Reading a nanobody interface against an HNH domain-containing protein from Comamonas

The target, an HNH domain-containing protein from Comamonas or possibly one domain of it: MYPLQTLRKSAFKAQNGCCFYCSLPMWENNDQAAFACRFKIPKKLTPWCQSTAEHLRAQQDGGKDVRENIAAACRFCNTKRHQGRTDRAPSPEQYRARIQRLVAQGKWHPALPALTASGWPSPMRLTHRR

The starting binder, a nanobody: QVQLQESGGGLVQAGGSLRLSCAAAGRTWLVHLMGWFRQAPGKEREFVGTMILVFERAYYADSVKGRFIISRDNAKNTVYLQMNSLKPEDTAVYYCAASDRLFSLDEEYDYWGQGTQVTVSS

Modelled complex:
């Protein structure tokens, strides 16, 4: 049993199920169908919302499989970070800042339009809408 | 863990403006809300406003709505409180606070700054 899956699950819990990069909700394990229902996301888009393990410092740079170095990131952010320029990946901080700028503009994640239309996030669980 | 440091407090005349900053350091990816509270002498700490960071969407207490504006610089992990049309009753220590939850504007904020004094003279 590899500790990486355990570290990912721990990071997922610590992050309240939100992606390290885009801060959008993720699913893990067998929760895909419940996730799609809860957030009204088309099932074909939910694979992009799956939680993955992310090394903040790469193993080749001395990063270890330890809690401090493992974050939970959605598959879309993970996949996009490693596309294109393979020898010049941005730092986690630079990448996160870019992604959050795009999400604030209503861009980036394919599931964002559906998630926004579902009313997430609600700032108050007990808030009454008028 | 996350550390918050406020700056920008000071003395200003009524009707004036002031801009507070709150810089976050550490495990900033745990933070989903960053906001402002204030405590006037002899009063309880009160909510001023907060921002859902990923959407840059801000919410305000009624007493400051229309006068105060929260903004962020995500490259610097910093939020700002632009305070306009200041009144003597805005005099308080202003605290930056951050939460790792998206569902509570006025419940537990897990991380707090040390506070910065804002004094509005008449």
């Amino acid at each position: 049993m590899y500790p990486l899956q355990t570290l990912r699950k721990s990071a997922f819990k610590a992050q309240n199920g939100c992606c390290f990069y885009c801060s959008l909700p993720m699913w893990e394990n067998n929760d895909q169908a419940a996730f799609a229902c809860r957030f009204k996301i088309p099932k074909k888009l939910t694979p992009w919302c799956q939680s993955t393990a992310e090394h903040l410092r790469a193993q080749q740079d001395g990063g270890k499989d330890v809690r401090e170095n493992i974050a939970a990131a959605c598959r879309f952010c993970n996949t996009k970070r490693h596309q294109g320029r393979t020898d010049r990946a941005p730092s986690p901080e630079q990448y996160r800042a870019r992604i959050q700028r795009l999400v604030a503009q209503g861009k980036w994640h394919p599931a964002l339009p559906a998630l926004t239309a579902s009313g997430w996030p609600s700032p108050m669980r007990l808030t009454h809408r008028r | 863990q996350v550390q918050l440091q406020e700056s920008g407090g000071g003395l200003v005349q009524a009707g004036g403006s002031l801009r507070l900053s709150c810089a976050a350091a550490g495990r900033t990816w745990l933070v989903h809300l960053m906001g402002w509270f204030r405590q006037a002498p002899g009063k309880e700490r009160e909510f001023v406003g907060t921002m859902i960071l990923v959407f840059e969407r801000a919410y305000y207490a009624d007493s400051v709505k229309g006068r105060f504006i929260i903004s962020r610089d995500n490259a610097k992990n910093t939020v700002y409180l632009q305070m306009n049309s200041l009144k003597p009753e805005d005099t308080a220590v202003y605290y930056c606070a951050a939460s790792d939850r998206l569902f509570s504007l006025d419940e537990e904020y897990d991380y707090w700054g040390q506070g910065t004094q804002v004094t509005v003279s008449s």

The site spans helices and loops of the target. At the start, the binder's CDR1 lies against target Gln15, Cys18, Phe20 and Arg96. CDR2 meets a largely nonpolar patch including target Val103, Leu112, Trp120 and Pro121, while CDR3 reaches target Asn16, Trp120 and Met124. Numbering is sequential along each chain, with no antibody scheme applied.

All structures and effects on binding here are a model's predictions, not measurements. Each variant is made from, and compared with, the best design so far, called the baseline.

In the binder's CDR1, Trp29 packs against target Gln15, Phe20 and Arg96, and Leu30 against Gln15. Suppose Trp29 to Phe and Leu30 to Tyr were introduced together. What would happen to binding? It would probably weaken sharply. The model can no longer place the binder with confidence, so there are no new contacts to read. Either substitution could be responsible, and neither is kept.

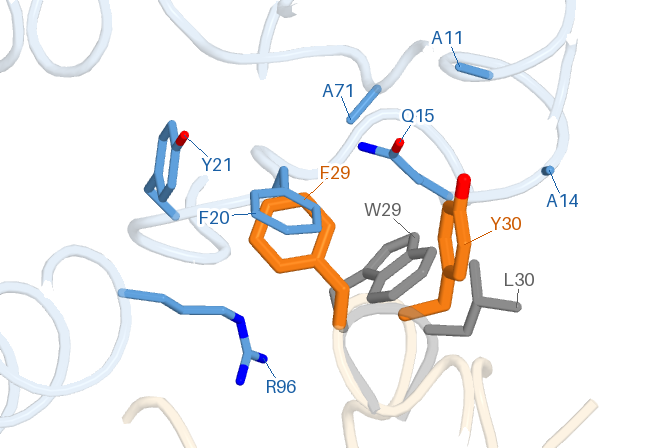
Trp29 to Phe and Leu30 to Tyr, overlaid on the baseline pose near target Gln15, Phe20 and Arg96, with old side chains gray, new ones orange and target residues blue. The close-ups each come from a single predicted structure, whose polar contacts are dashed; some don't hold up in repeat predictions, and the text doesn't count them.

Would Trp29 to Phe alone, at that same three-residue contact, make a stronger or a weaker candidate? Far weaker, the prediction suggests, again with no reliable docking. This substitution is enough to do the damage, which leaves Tyr30 unjudged. Phenylalanine is still aromatic, but may be too small to span the surface that tryptophan's double ring covers. Trp29 stays.

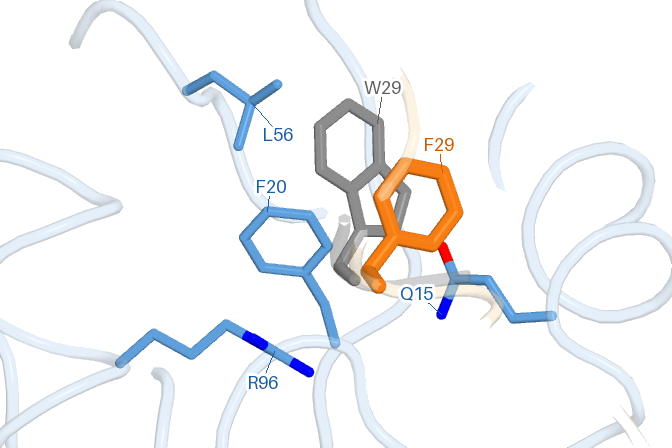
Trp29 to Phe, with target Gln15, Phe20, Leu56 and Arg96.

Binder Phe55, in CDR2, rests on target Leu112, Trp120 and Pro121. What happens to binding if we go with Phe55 to Tyr? Predicted binding gets much weaker, and the pose becomes uncertain. The only addition is a hydroxyl, which plausibly crowds this greasy patch or is buried without a hydrogen-bond partner. The baseline stands.

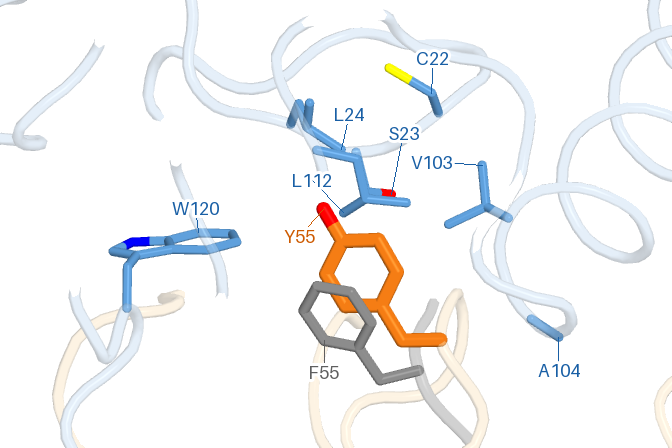
Phe55 to Tyr, with target Leu24, Val103, Leu112 and Trp120.

Binder Phe103, in CDR3, only grazes target Trp120. How does Phe103 to Ser look for binding? Promising: predicted binding improves, and this becomes the baseline. The serine just brushes target Ser122, while binder Phe55 gains a contact with target Val103. The phenyl ring was apparently contributing little, though these small shifts do not fully explain the gain.

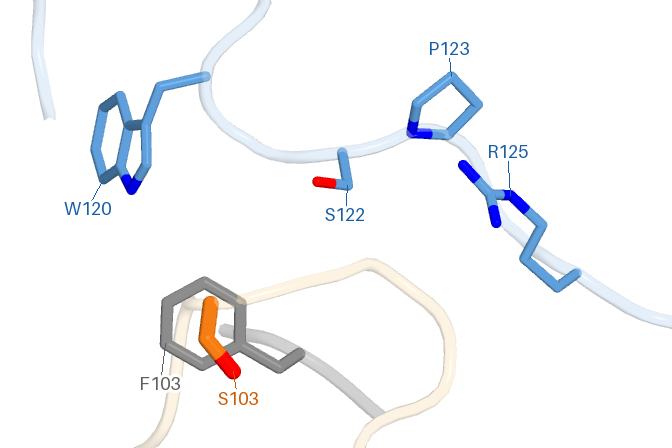
Phe103 to Ser, with target Trp120, Ser122 and Pro123.

Binder Thr28 lightly touches target Arg96. Binder Leu102 packs on target Trp120 and Pro121, with a backbone hydrogen bond to Trp120, and binder Leu105 lies on target Pro123 and Met124. What is the expected affinity change for Thr28 to Glu, Leu102 to Ile and Leu105 to Met together? A decrease, so the variant is dropped. Glu28 finds no lasting partner, despite the nearby arginine. Ile102 keeps the packing but loses the hydrogen bond, and Met105 holds only target Met124. These losses may outweigh a new contact between binder Phe47 and target Leu126, but the blame cannot be divided.

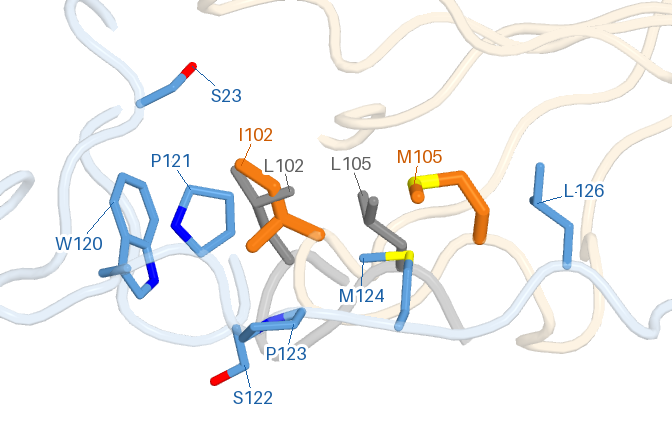
Leu102 to Ile and Leu105 to Met, with target Trp120, Pro121, Pro123 and Met124.

Binder Trp29 still sits on target Gln15, Phe20 and Arg96, and binder Leu105 on target Pro123 and Met124. Suppose Trp29 to Thr and Leu105 to Met were introduced. What would binding do? It would likely fall steeply: no dependable complex emerges, and both are discarded. Given the phenylalanine result, shrinking position 29 further is the natural suspect, although Met105 has now appeared in two weaker variants.

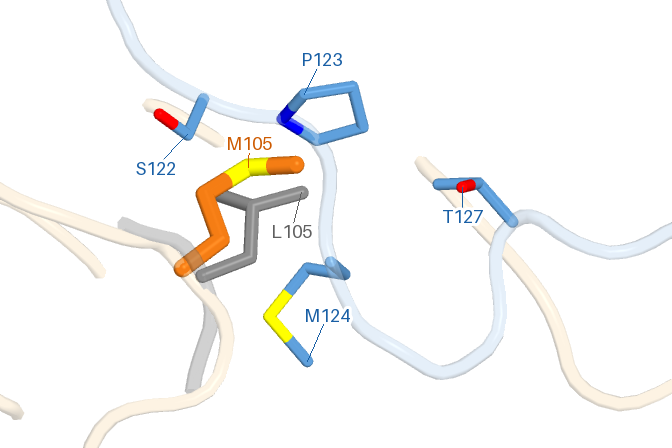
Leu105 to Met, with target Ser122, Pro123, Met124 and Thr127.

Binder Asp106, in CDR3, packs against target Met124. Would the Asp106 to Pro variant be a stronger or a weaker candidate? Much weaker, it seems, with the model unsure where the binder sits. Proline removes both a negative charge and a backbone NH, and restricts the loop's shape. Any of these could matter, and Asp106 is retained.

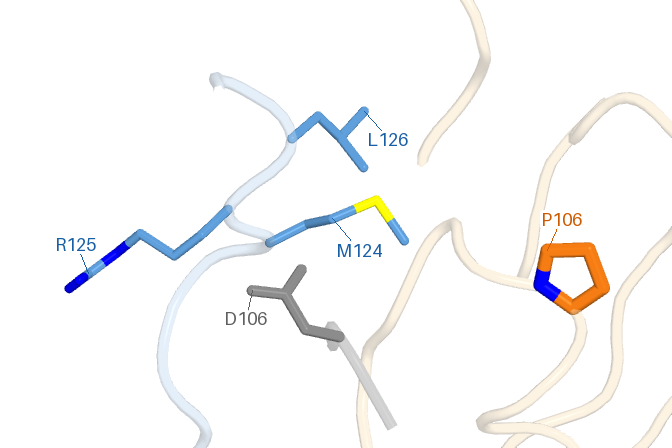
Asp106 to Pro, overlaid on the baseline pose beside target Met124, Arg125 and Leu126.

Binder Phe55 now touches target Val103, Leu112, Trp120 and Pro121, while binder Leu102 packs on Trp120 and Pro121 and hydrogen-bonds to Trp120 through its backbone. What happens if we go with Phe55 to Leu and Leu102 to Pro? Modelled binding improves, and both carry forward. Leu55 keeps only target Pro121, but binder Val54 gains target Trp120, and Pro102 moves over to target Asn16 and Cys18. Leucine keeps position 55 nonpolar, and proline may set CDR3 in a useful shape here. Neither can be credited separately.

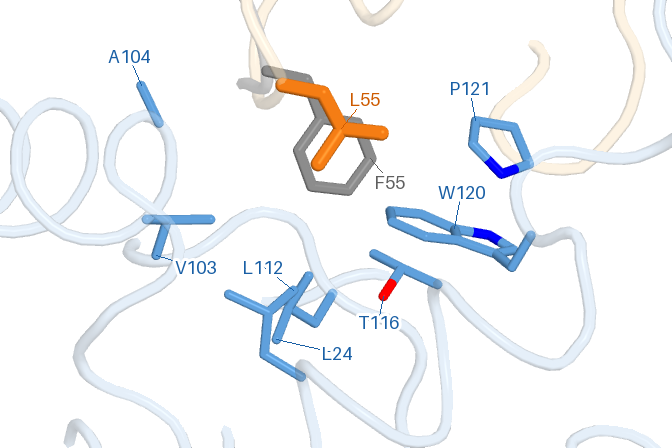
Phe55 to Leu, with target Val103, Leu112, Trp120 and Pro121.

Binder Asp100 hydrogen-bonds through its backbone to target Asn16. How does Asp100 to Thr look? Favorable: computed binding improves, giving a new baseline. The backbone bond survives, as it need not depend on the side chain. Binder Leu30 gains target Ala14 and binder Asp106 hydrogen-bonds to target Thr127, while binder Pro102 loses target Cys18. A neutral, branched residue may settle the loop better than a charge with no evident partner on the target.

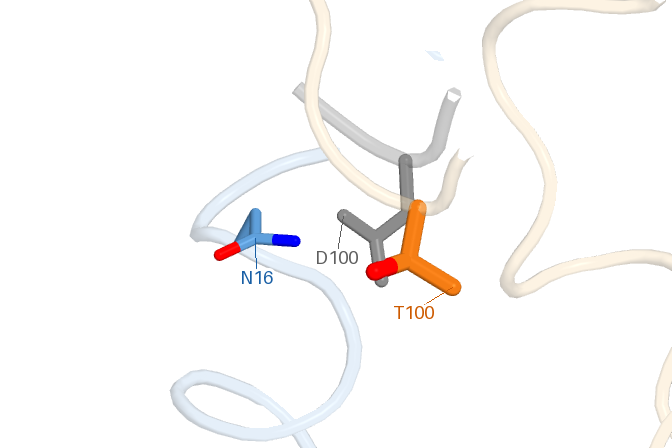
Asp100 to Thr, beside target Asn16.

Binder Thr28 and Ser103 barely reach target Arg96 and Met124, respectively, and binder Glu107 hydrogen-bonds to target Thr127. What is the expected affinity change for Thr28 to Tyr, Ser103 to Tyr and Glu107 to Ala? An increase, and all three join the baseline. Tyr28 packs on target Arg96, and Tyr103 on target Cys18, Pro25, Phe39 and Trp120. Binder Pro102 packs on target Asn16 and Cys18. Ala107 makes no steady contact, and binder Asp106 also lets go of target Thr127. The added aromatic packing plausibly outweighs the lost hydrogen bonds, though no substitution is isolated. Phenylalanine at 103 made little contact earlier, so the remodelled loop may be what lets a ring fit.

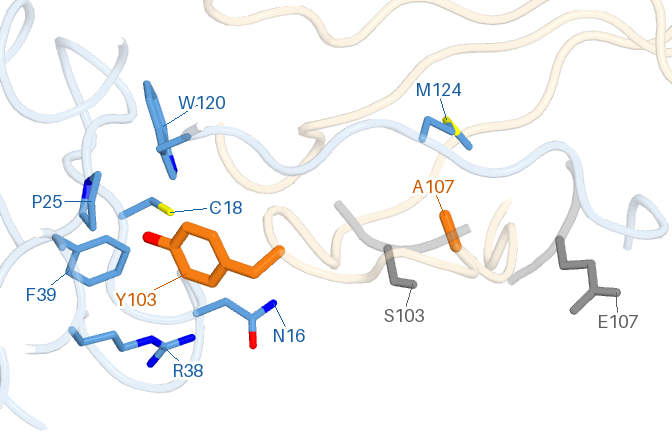
Ser103 to Tyr and Glu107 to Ala, with the old binder overlaid on the new pose near target Cys18, Pro25, Phe39 and Trp120.

Binder Tyr59, in CDR2, lies against target Met124. Suppose Tyr59 to Leu were introduced. What would happen to binding? Probably little change at all. Leucine packs on the same methionine, suggesting that nonpolar surface suffices without the ring or hydroxyl. The baseline keeps Tyr59.

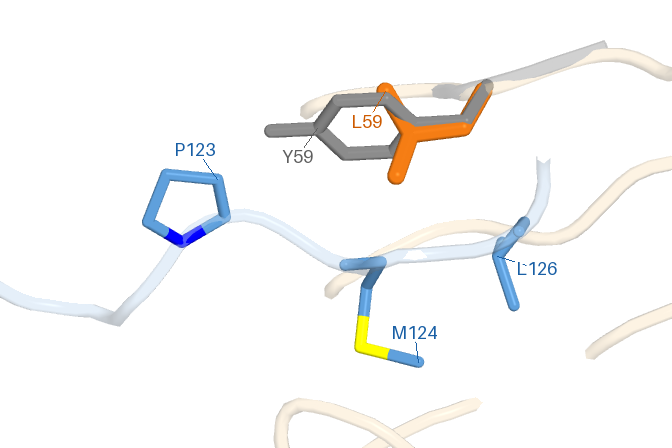
Tyr59 to Leu, with target Pro123, Met124 and Leu126.

In the present baseline, binder Trp29 still contacts target Gln15, Phe20 and Arg96. Would Trp29 to Phe be a stronger or a weaker candidate in this setting? Weaker, the model suggests, though this time a pose holds. Phe29 keeps target Phe20 and Arg96 but misses Gln15. Binder Leu55 also loses target Val103, and binder Asn74 loses target Gln100. The rest of the interface may now cushion the change, but the larger ring still seems the better fit and stays.

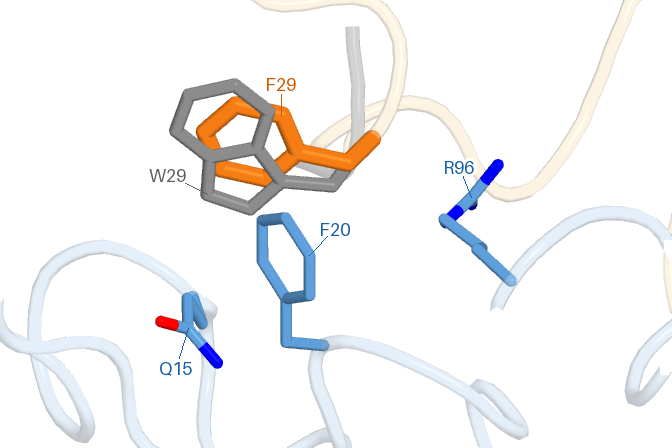
Trp29 to Phe, with target Gln15, Phe20 and Arg96.

Binder Val54 packs on target Ser23 and Trp120, binder Arg57 skims target Thr116, Trp120 and Pro121, and binder Asp106 now forms a salt bridge with target Arg125. What happens if we go with Val54 to Lys, Arg57 to Leu and Asp106 to Leu? Predicted binding gets far weaker, with no trustworthy placement, and the baseline stands. Lysine brings charge to a packing position, and Leu106 cannot form the salt bridge. Both are plausible causes, and the effect of Leu57 is unknown.

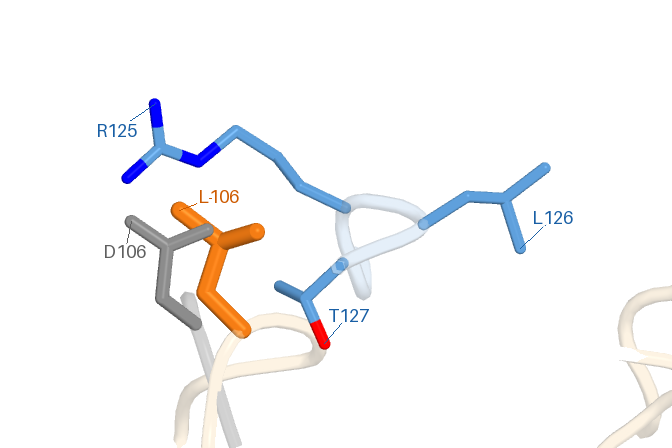
Asp106 to Leu, overlaid on the baseline pose near target Arg125, Leu126 and Thr127.

Binder His32, in CDR1, packs on target Cys18. How does His32 to Trp look for binding? Unremarkable, with predicted binding about the same, so it is not adopted. Trp32 reaches target Trp120, but binder Tyr103 loses target Cys18, Pro25 and Trp120. The two large rings appear to compete for one area, trading contacts without a net gain.

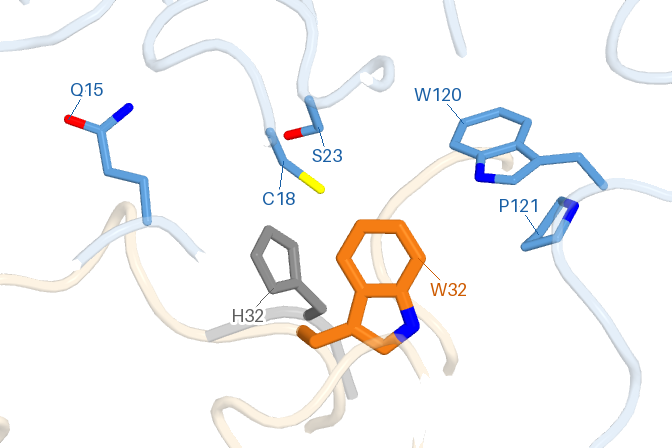
His32 to Trp, with target Cys18, Ser23 and Trp120.

Binder Leu33 packs on target Met124, which binder Tyr109 only brushes, and binder Tyr103 rests on target Cys18, Pro25, Phe39 and Trp120. What is the expected affinity change for Leu33 to Ile, Tyr103 to Arg and Tyr109 to Ser? None to speak of, and the baseline is unchanged. Ile33 shifts to target Leu126, and Ser109 has no stable contact. Arg103 hydrogen-bonds to target Ser122 but sits near the like charge of target Arg38. The contacts do not explain why losing the tyrosine's packing costs so little, but a ring at 103 appears dispensable in this combination.

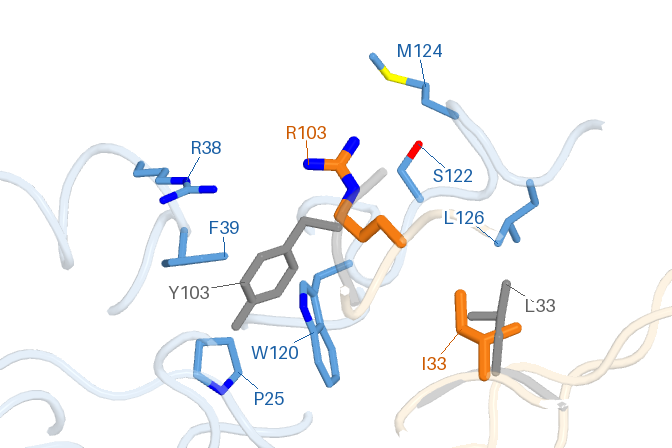
Tyr103 to Arg and Leu33 to Ile, with target Arg38, Trp120, Ser122, Met124 and Leu126.

Binder Leu33 touches target Met124, and binder Val54 touches target Ser23 and Trp120. Suppose Leu33 to Thr and Val54 to Tyr were introduced. What would happen to binding? It would probably weaken, so neither is kept. Tyr54 packs on target Ser23, Leu24 and Val103, hydrogen-bonds to Trp120, and makes a backbone bond with Ala104. Binder Asn74 gains a hydrogen bond to target Ala97, and binder Pro102 reaches target Trp120. However, Thr33 loses its hold on the target, and binder Leu55, Asn74 and Tyr103 lose target Val103, Gln100 and Cys18, respectively. The bulky tyrosine may displace its neighbors, or the loss at 33 may dominate.

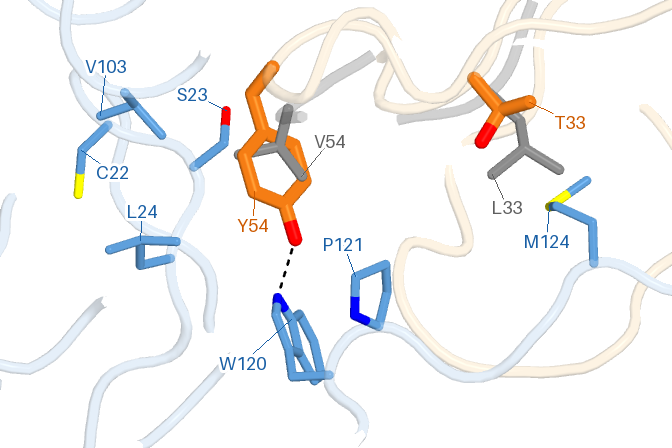
Val54 to Tyr and Leu33 to Thr, with target Ser23, Leu24, Val103, Trp120 and Met124.

The best design overall carries Thr28 to Tyr, Phe55 to Leu, Asp100 to Thr, Leu102 to Pro, Phe103 to Tyr and Glu107 to Ala. It is predicted to bind far better than the start, with a confidently modelled interface.

Its sequence: QVQLQESGGGLVQAGGSLRLSCAAAGRYWLVHLMGWFRQAPGKEREFVGTMILVLERAYYADSVKGRFIISRDNAKNTVYLQMNSLKPEDTAVYYCAASTRPYSLDAEYDYWGQGTQVTVSS

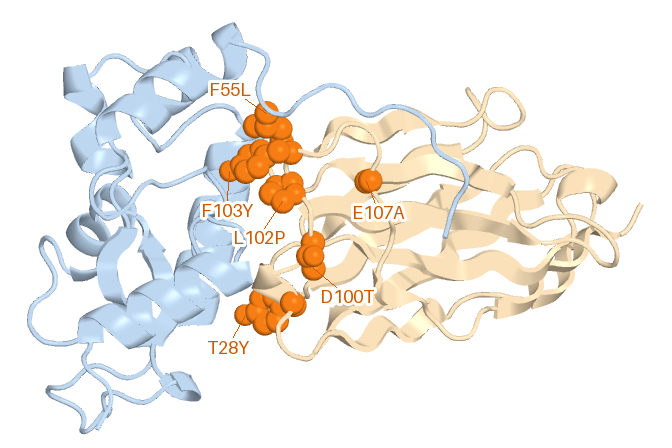
The whole final complex, with the target pale blue, the binder pale orange and side chains that differ from the start as orange spheres.

For this target, the predictions most clearly favor tryptophan at binder position 29, spanning target Gln15, Phe20 and Arg96. They favor nonpolar side chains at binder 54 and 55 against the patch around target Trp120, and nonpolar packing from binder 33, 59 and 105 along target Pro123 and Met124. In CDR3 they favor threonine at 100 beside target Asn16, and aspartate at 106 facing target Arg125. Binder Pro102, Tyr28 and Tyr103 pack well, but each arrived with other substitutions, and position 103 accepts varied chemistry.

The predictions argue against a smaller residue at binder 29, tyrosine at 55 and proline at 106. Less certainly, because they come from combined changes, they disfavor lysine or tyrosine at 54, threonine at 33, methionine at 105 and leucine at 106. Added bulk seems to offer no advantage where it displaces a neighbor's contacts.